Single changes to a nanobody modelled against an SGNH hydrolase-type esterase domain

A loop serine was the focal point of the site, with the binder's CDR1, CDR2 and framework converging on it. The target was an SGNH hydrolase-type esterase domain-containing protein from Percomorphaceae, and the binder was a 112-residue nanobody. All structures were predicted, and every binding outcome was computed from them rather than measured. Residues were numbered sequentially along each chain, not by an antibody scheme.

Target sequence: MRWSGVFHRFYEELSTQRPPDILLVHAGGNNLGLMSDQELALDIKRDILQLHQHFPSMTIAYSCINERKVWRNGPPGKINRDRKTVNTLVRNAVGNFGGVVIEHPLLRFFNNSLFLPDGVHFTEEGNRIFLSNIQAALKKILQ

Starting nanobody: EVQLVESGGGLVQAGGSLRLSCVASGITLSGRRTAWYRQPPGNERDWVATILRKLIRYADSVKGRFTVSRDNAKNTLYLQMNSLEPEDTATYYCWDARSDIWGQGTLVTVSS

Predicted structure:
């Protein structure tokens, strides 16, 4: 699902239920290579800021876009660099309004045990690391 | 039976300080997302600050001047307001996210 679809879906769900204490956002990877990293970062920042303005008491936790071995929309080296740029720009914006940023430093594209053969989806080990990073961050927030 | 009761509002000169209290009954504030909002005269309610466990977040307009704290033994949420400006004039409300209950509000007036 691309970024615009994630944002729309989120607003639909919030119109039918109470906002959560914490909204975890993990999306944008499927947009890489379809637009410039600057354009994607601006779109994500704008929409996250709009969420903050509508639901200011809700905490937004941004889970950084992961590296992949394979990208549909271009060469992995370039797209992984674009990924890093988007994450940096969004991280700074989220931090400015007091949101939380969740990093995934161990989920590296060259670690073969973490990715399924398609080079995109995680193995059970990769998912465990991904979820442990999220759990650690939420534990710090919710102590 | 859930009730939130704000107090501590009043008239204060610019540069002054006030401490608002919100006493809860029918719920235990510990562990809940609770927040302070304010409604300036003739305007909509604006978010001021949120406390969720130990995470405290502030609106940009009050960062560095306002401090939220909670006393779990007294089941009370506090808002310490320092360096008050006329633009801080508003009715201040506490709010509990889980119950969606608001207090009655306490008026803060900041004179020049």
């Amino acid at each position: 699902m691309r970024w615009s679809g994630v944002f729309h879906r989120f607003y639909e769900e919030l119109s039918t239920q109470r906002p959560p204490d914490i909204l975890l956002v993990h999306a944008g990877g499927n947009n890489l290579g379809l637009m410039s990293d600057q354009e994607l970062a601006l779109d994500i920042k704008r929409d996250i800021l709009q969420l903050h303005q509508h639901f200011p008491s809700m905490t937004i936790a941004y889970s950084c876009i992961n590296e992949r071995k394979v990208w549909r929309n271009g060469p992995p080296g370039k797209i992984n660099r674009d990924r890093k740029t988007v994450n940096t720009l969004v991280r700074n914006a989220v931090g400015n309004f007091g949101g939380v940023v969740i990093e995934h430093p161990l989920l590296r594209f060259f670690n073969n045990s973490l990715f399924l053969p398609d080079g995109v989806h995680f193995t059970e080990e990769g998912n465990r690391i991904f979820l442990s990073n999220i759990q650690a961050a939420l534990k710090k927030i919710l102590q | 039976e859930v009730q939130l009761v704000e107090s501590g509002g009043g008239l204060v000169q610019a540069g002054g300080s006030l401490r608002l209290s919100c006493v809860a009954s029918g719920i235990t504030l510990s562990g809940r997302r609770t927040a302070w909002y304010r409604q300036p005269p003739g305007n909509e309610r604006d978010w001021v600050a949120t406390i969720l466990r130990k995470l405290i977040r502030y609106a940009d307009s009050v960062k560095g001047r306002f401090t939220v704290s909670r006393d779990n033994a007294k089941n009370t949420l506090y808002l310490q307001m320092n360096s008050l400006e006329p633009e801080d004039t508003a009715t201040y409300y506490c709010w509990d996210a889980r119950s969606d209950i608001w207090g009655q509000g306490t008026l803060v007036t900041v004179s020049s």

Beside this serine, S57, the target presented exposed loop backbone, the acidic D21, the strand residues I22 and T59, and a helix ending in I141 and L142. Each mutant was built on the running best, initially the starting nanobody, and compared with it.

For L55V, the predicted change in binding was a large decrease. The binder's L55, in CDR2, had rested against target T59 and I141, whereas the mutant could not be docked reliably. Valine is shorter and branches closer to the backbone, so it may have failed to fill that space.

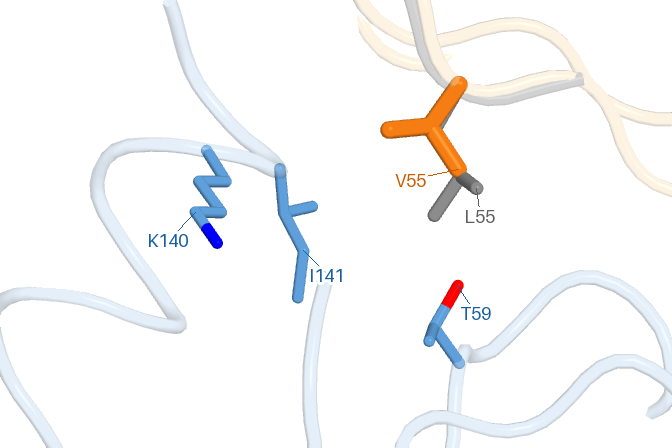
L55V overlaid on the earlier pose near target T59, K140 and I141, with the old side chain gray, the new one orange and target residues blue. Only one of the repeated predictions is pictured each time, with dashes for its possible hydrogen bonds; the text counts only contacts that most of the models share.

The modelled effect of R57K on binding was strongly detrimental. The binder's R57, also in CDR2, had hydrogen-bonded to target H52 and the backbone of P56, S57 and M58, while lying against T59 and G98. No dependable complex emerged with lysine, which keeps the charge but probably could not replace arginine's broad, flat array of hydrogen-bond donors.

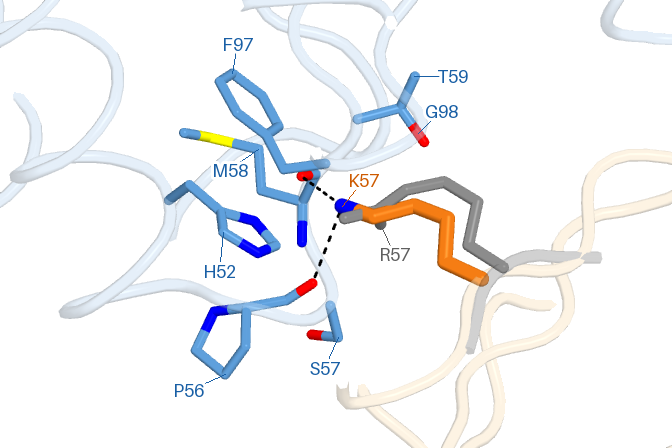
R57K beside target H52, P56, S57, M58 and T59.

Swapping in L55R was predicted to leave a much weaker binder. Its placement was uncertain, and a long, charged side chain presumably suited target T59 and I141 less well than leucine. Together with the valine result, this suggested that both size and nonpolar character mattered here.

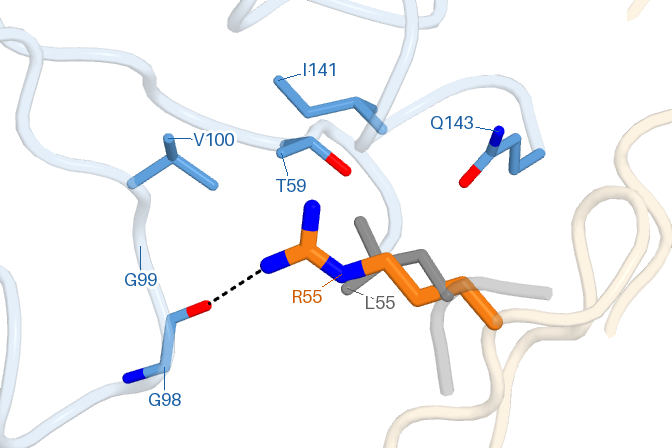
L55R near target T59, V100, I141 and Q143.

Following R57Q, computed affinity decreased relative to the running best, though less sharply than with lysine. The binding mode was again unresolved. Glutamine can donate hydrogen bonds, but it is shorter and neutral, and was unlikely to span the target's P56 to M58 backbone as arginine had.

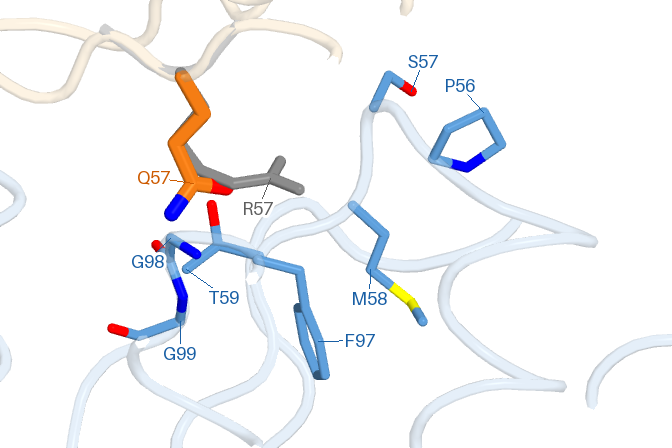
R57Q overlaid on the earlier pose beside target P56, S57, M58 and T59.

The likely effect of A97G, according to the prediction, was much weaker binding, with no reliable docking. The binder's A97, in CDR3, had only grazed target R18, so the contacts did not explain the loss. Glycine may have loosened the base of this short loop.

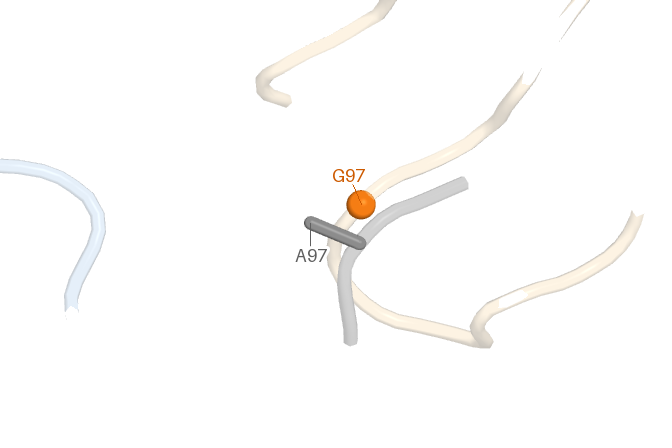
A97G, with no target residue close enough to be drawn.

With R33L in place, the modelled binder appeared to fall far behind the running best. The binder's R33, in CDR1, had formed a salt bridge with target D21 and hydrogen bonds to S57 and the backbone of P19, P20 and S57. The mutant's position was uncertain, but a leucine side chain could supply none of these polar interactions.

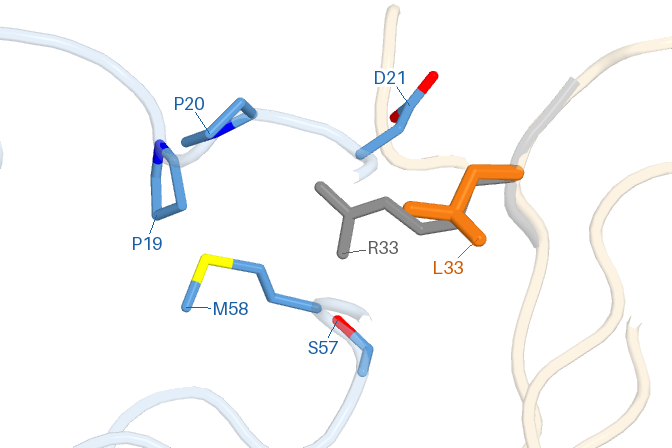
R33L overlaid on the earlier pose near target P19, P20, D21 and S57.

For R98Q, the computed change in binding was a steep decrease, and the complex was poorly defined. The binder's R98, in CDR3, had made only marginal contact with target R18. Removing a positive charge near another might have seemed harmless, and the contacts offered no explanation.

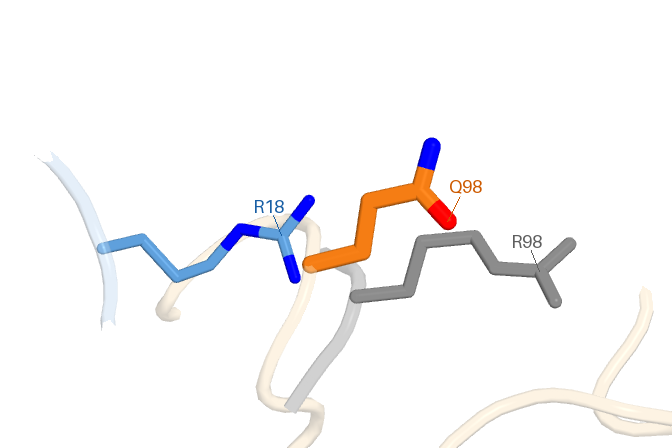
R98Q near target R18.

The predicted effect of L52M on binding was highly unfavorable. The binder's L52, in CDR2, had sat against target D21 and I22, and no trustworthy arrangement was found with methionine. Although similarly hydrophobic, methionine is unbranched and more flexible, and may have fitted this surface less snugly.

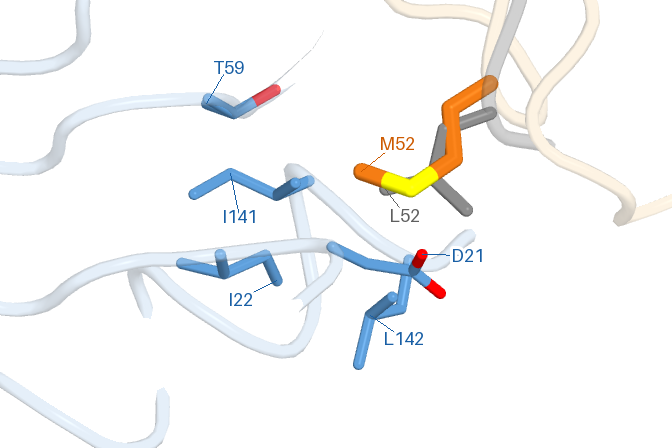
L52M among target D21, I22, I141 and L142.

Swapping in R53G was expected to give a stronger binder. The binder's R53, in CDR2, had leaned on target L142 and hydrogen-bonded to its backbone, whereas glycine only brushed I141, L142 and Q143. However, the neighboring binder residue K54 gained a backbone-to-backbone hydrogen bond with target I141. Losing the side chain plausibly let CDR2 settle closer to the helix end. This mutant became the running best.

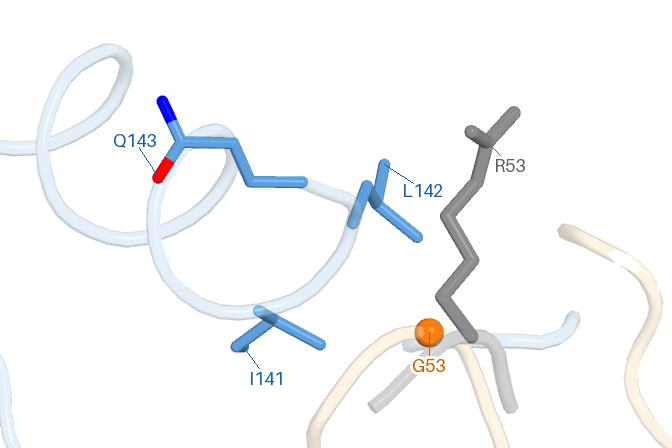
R53G beside target I141, L142 and Q143.

Following T50S, predicted affinity fell far below that of the running best, and the docking was unreliable. The binder's T50, in CDR2, had lain against target S57. Serine retains the hydroxyl but lacks the methyl group, suggesting that threonine's shape mattered beyond its polarity.

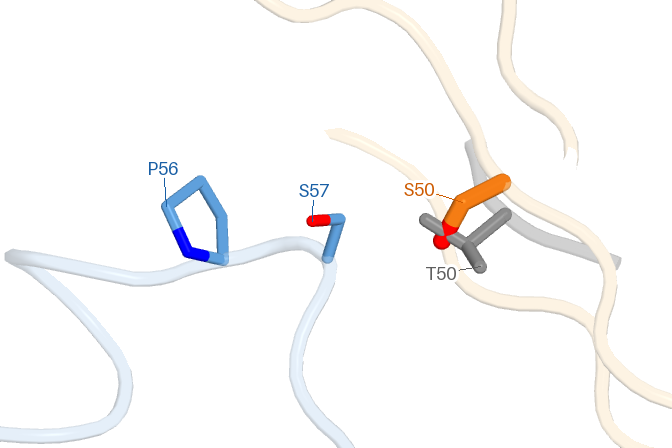
T50S near target P56 and S57.

The likely effect of T50N, as computed, was also much weaker binding. No convincing complex was obtained. Asparagine is longer than threonine and lacks its branch next to the backbone, so it may have fitted poorly against target S57.

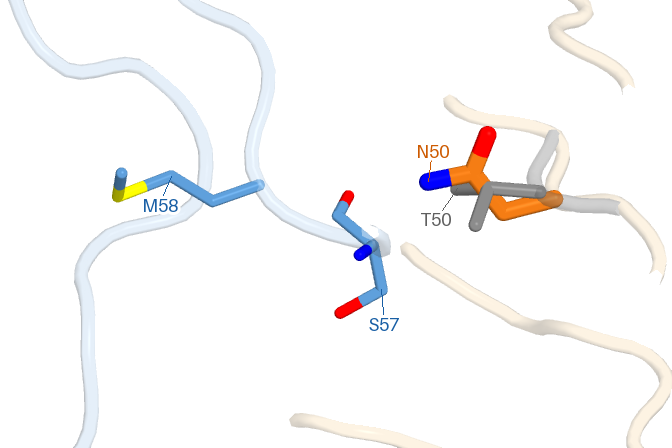
T50N overlaid on the earlier pose near target S57 and M58.

With G53I in place, the binder was predicted to underperform the running best by a wide margin. Isoleucine made fuller contact with target L142 than glycine had, but the binder's L52 lost contact with target I141, and its K54 lost the backbone hydrogen bond to that residue. That bond was thus absent with both arginine and isoleucine, consistent with a bulky side chain holding the loop away.

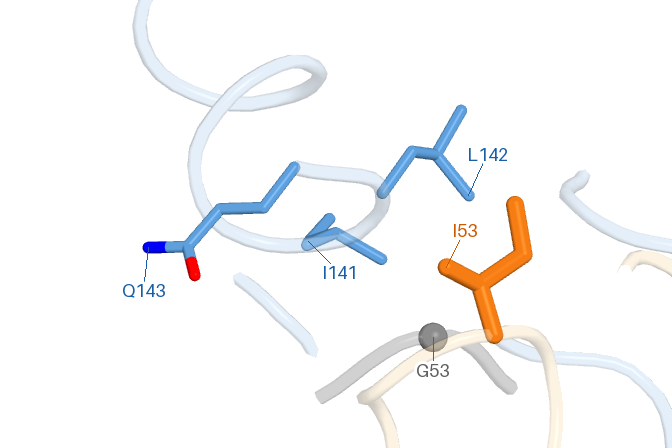
G53I beside target I141, L142 and Q143.

For K54P, the modelled change in binding was a large decrease, with no well-defined complex. Besides its backbone bond to target I141, the binder's K54 had rested on Q143. Proline lacks an amide hydrogen and restricts backbone geometry, either of which could have disrupted the pairing.

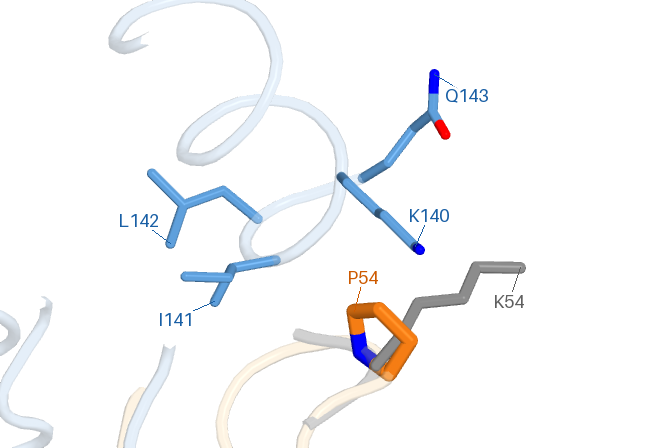
K54P overlaid on the earlier pose near target K140, I141, L142 and Q143.

The computed effect of L52V on binding was severely detrimental. In the running best, the binder's L52 reached target I141 and L142 as well as D21 and I22. The mutant could not be placed with confidence, and valine was probably too short to bridge these surfaces. As with methionine, hydrophobicity alone seemed insufficient.

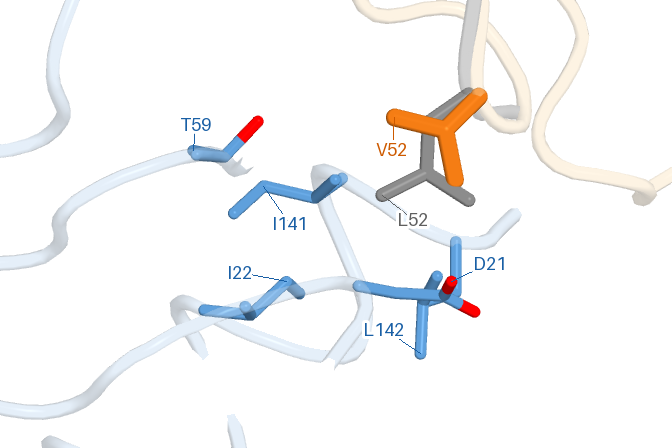
L52V overlaid on the earlier pose among target D21, I22, I141 and L142.

Swapping in R33Y was predicted to leave a far weaker binder, whose orientation remained uncertain. The binder's R33 had still been bonded to target D21, S57 and the P19 backbone. Tyrosine offers a hydroxyl, but on a rigid, bulky ring that may not have fitted between the target's loops.

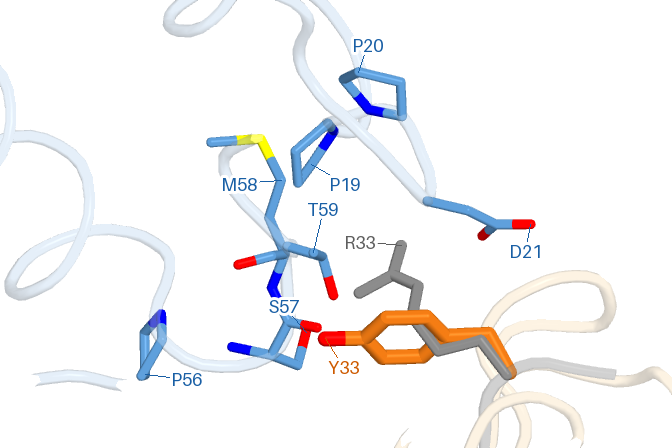
R33Y overlaid on the earlier pose near target P19, P20, D21 and S57.

Following R33N, predicted affinity increased over the running best. Asparagine gave up the salt bridge and the bond to target P19, but hydrogen-bonded to D21 and the S57 backbone. Elsewhere, the binder's Y37 and T50 gained hydrogen bonds to target S57, and its W95 came against that serine as W47 lost touch with it. Unlike leucine or tyrosine, a small polar amide apparently satisfied D21 while letting other residues close around S57. The change was carried forward alongside R53G.

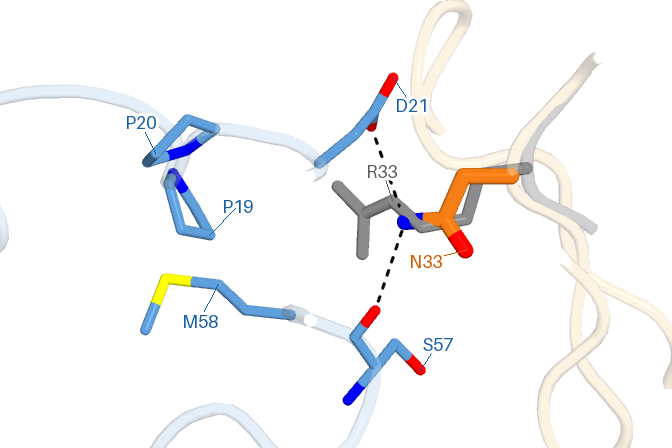
R33N beside target P19, P20, D21 and S57.

The likely effect of A97L, in the model, was much weaker binding. The binder's A97 had been at the fringe of target R18 and D21, and the mutant yielded no credible docking. Leucine may have crowded CDR3 or the interface edge, although such light contacts could not establish why both it and glycine fared poorly.

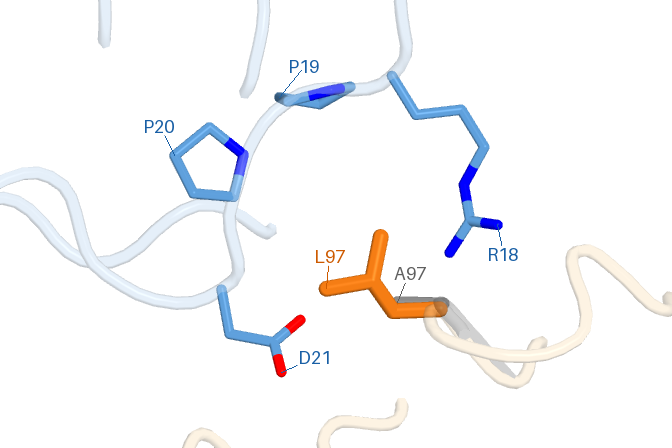
A97L overlaid on the earlier pose near target R18, P19, P20 and D21.

With T50K in place, the modelled binder appeared to trail the running best badly. Threonine had hydrogen-bonded to target S57; lysine still touched that serine but bonded instead to T59 and the backbone of P56 and M58. The binder's R57 lost its bonds to the target's P56 and S57 backbone while gaining one to that of G98, and the binder's W47 parted from target H52. Lysine seemed to compete with the arginine for the same loop, again pointing to the value of threonine's compact fit.

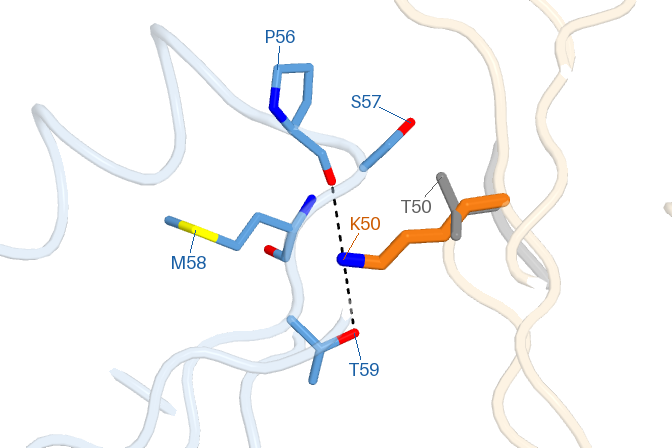
T50K beside target P56, S57, M58 and T59.

The best design overall was R33N/R53G. It was predicted to bind far better than the starting nanobody, although its interface was modelled with only moderate confidence.

Final nanobody: EVQLVESGGGLVQAGGSLRLSCVASGITLSGRNTAWYRQPPGNERDWVATILGKLIRYADSVKGRFTVSRDNAKNTLYLQMNSLEPEDTATYYCWDARSDIWGQGTLVTVSS

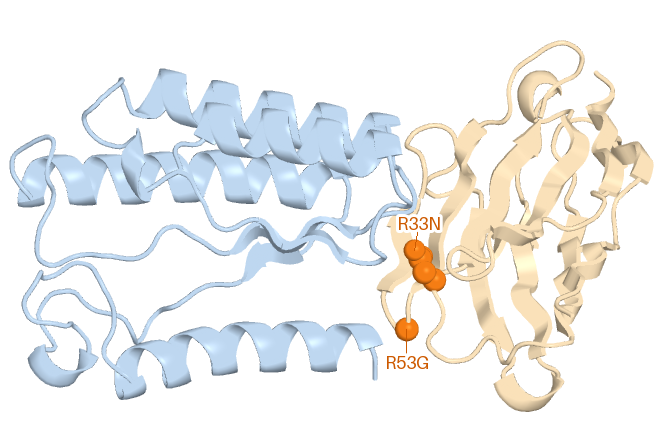
The whole final complex, with the target pale blue, the binder pale orange and the side chains that differ from the start shown as orange spheres.

Against this target, the predictions favored close polar contact with the S57 loop. On the binder, this meant a small amide at position 33 facing target D21, threonine at 50 against the serine, and arginine at 57 along the loop backbone. The binder's Y37, W47 and W95 also met the target around this loop, and its K63 bonded to the target's N96 backbone, but none was varied. Toward target I22, T59, I141 and L142, the predictions favored leucines at binder positions 52 and 55, glycine at 53, and a backbone at 54 able to pair with I141. They disfavored leucine or tyrosine at 33, bulk at 53, proline at 54, and every replacement tried at 50, 52, 55 and 57, however conservative. The binder's A97 and R98 were also best left alone in these models, despite their slight contact with the target.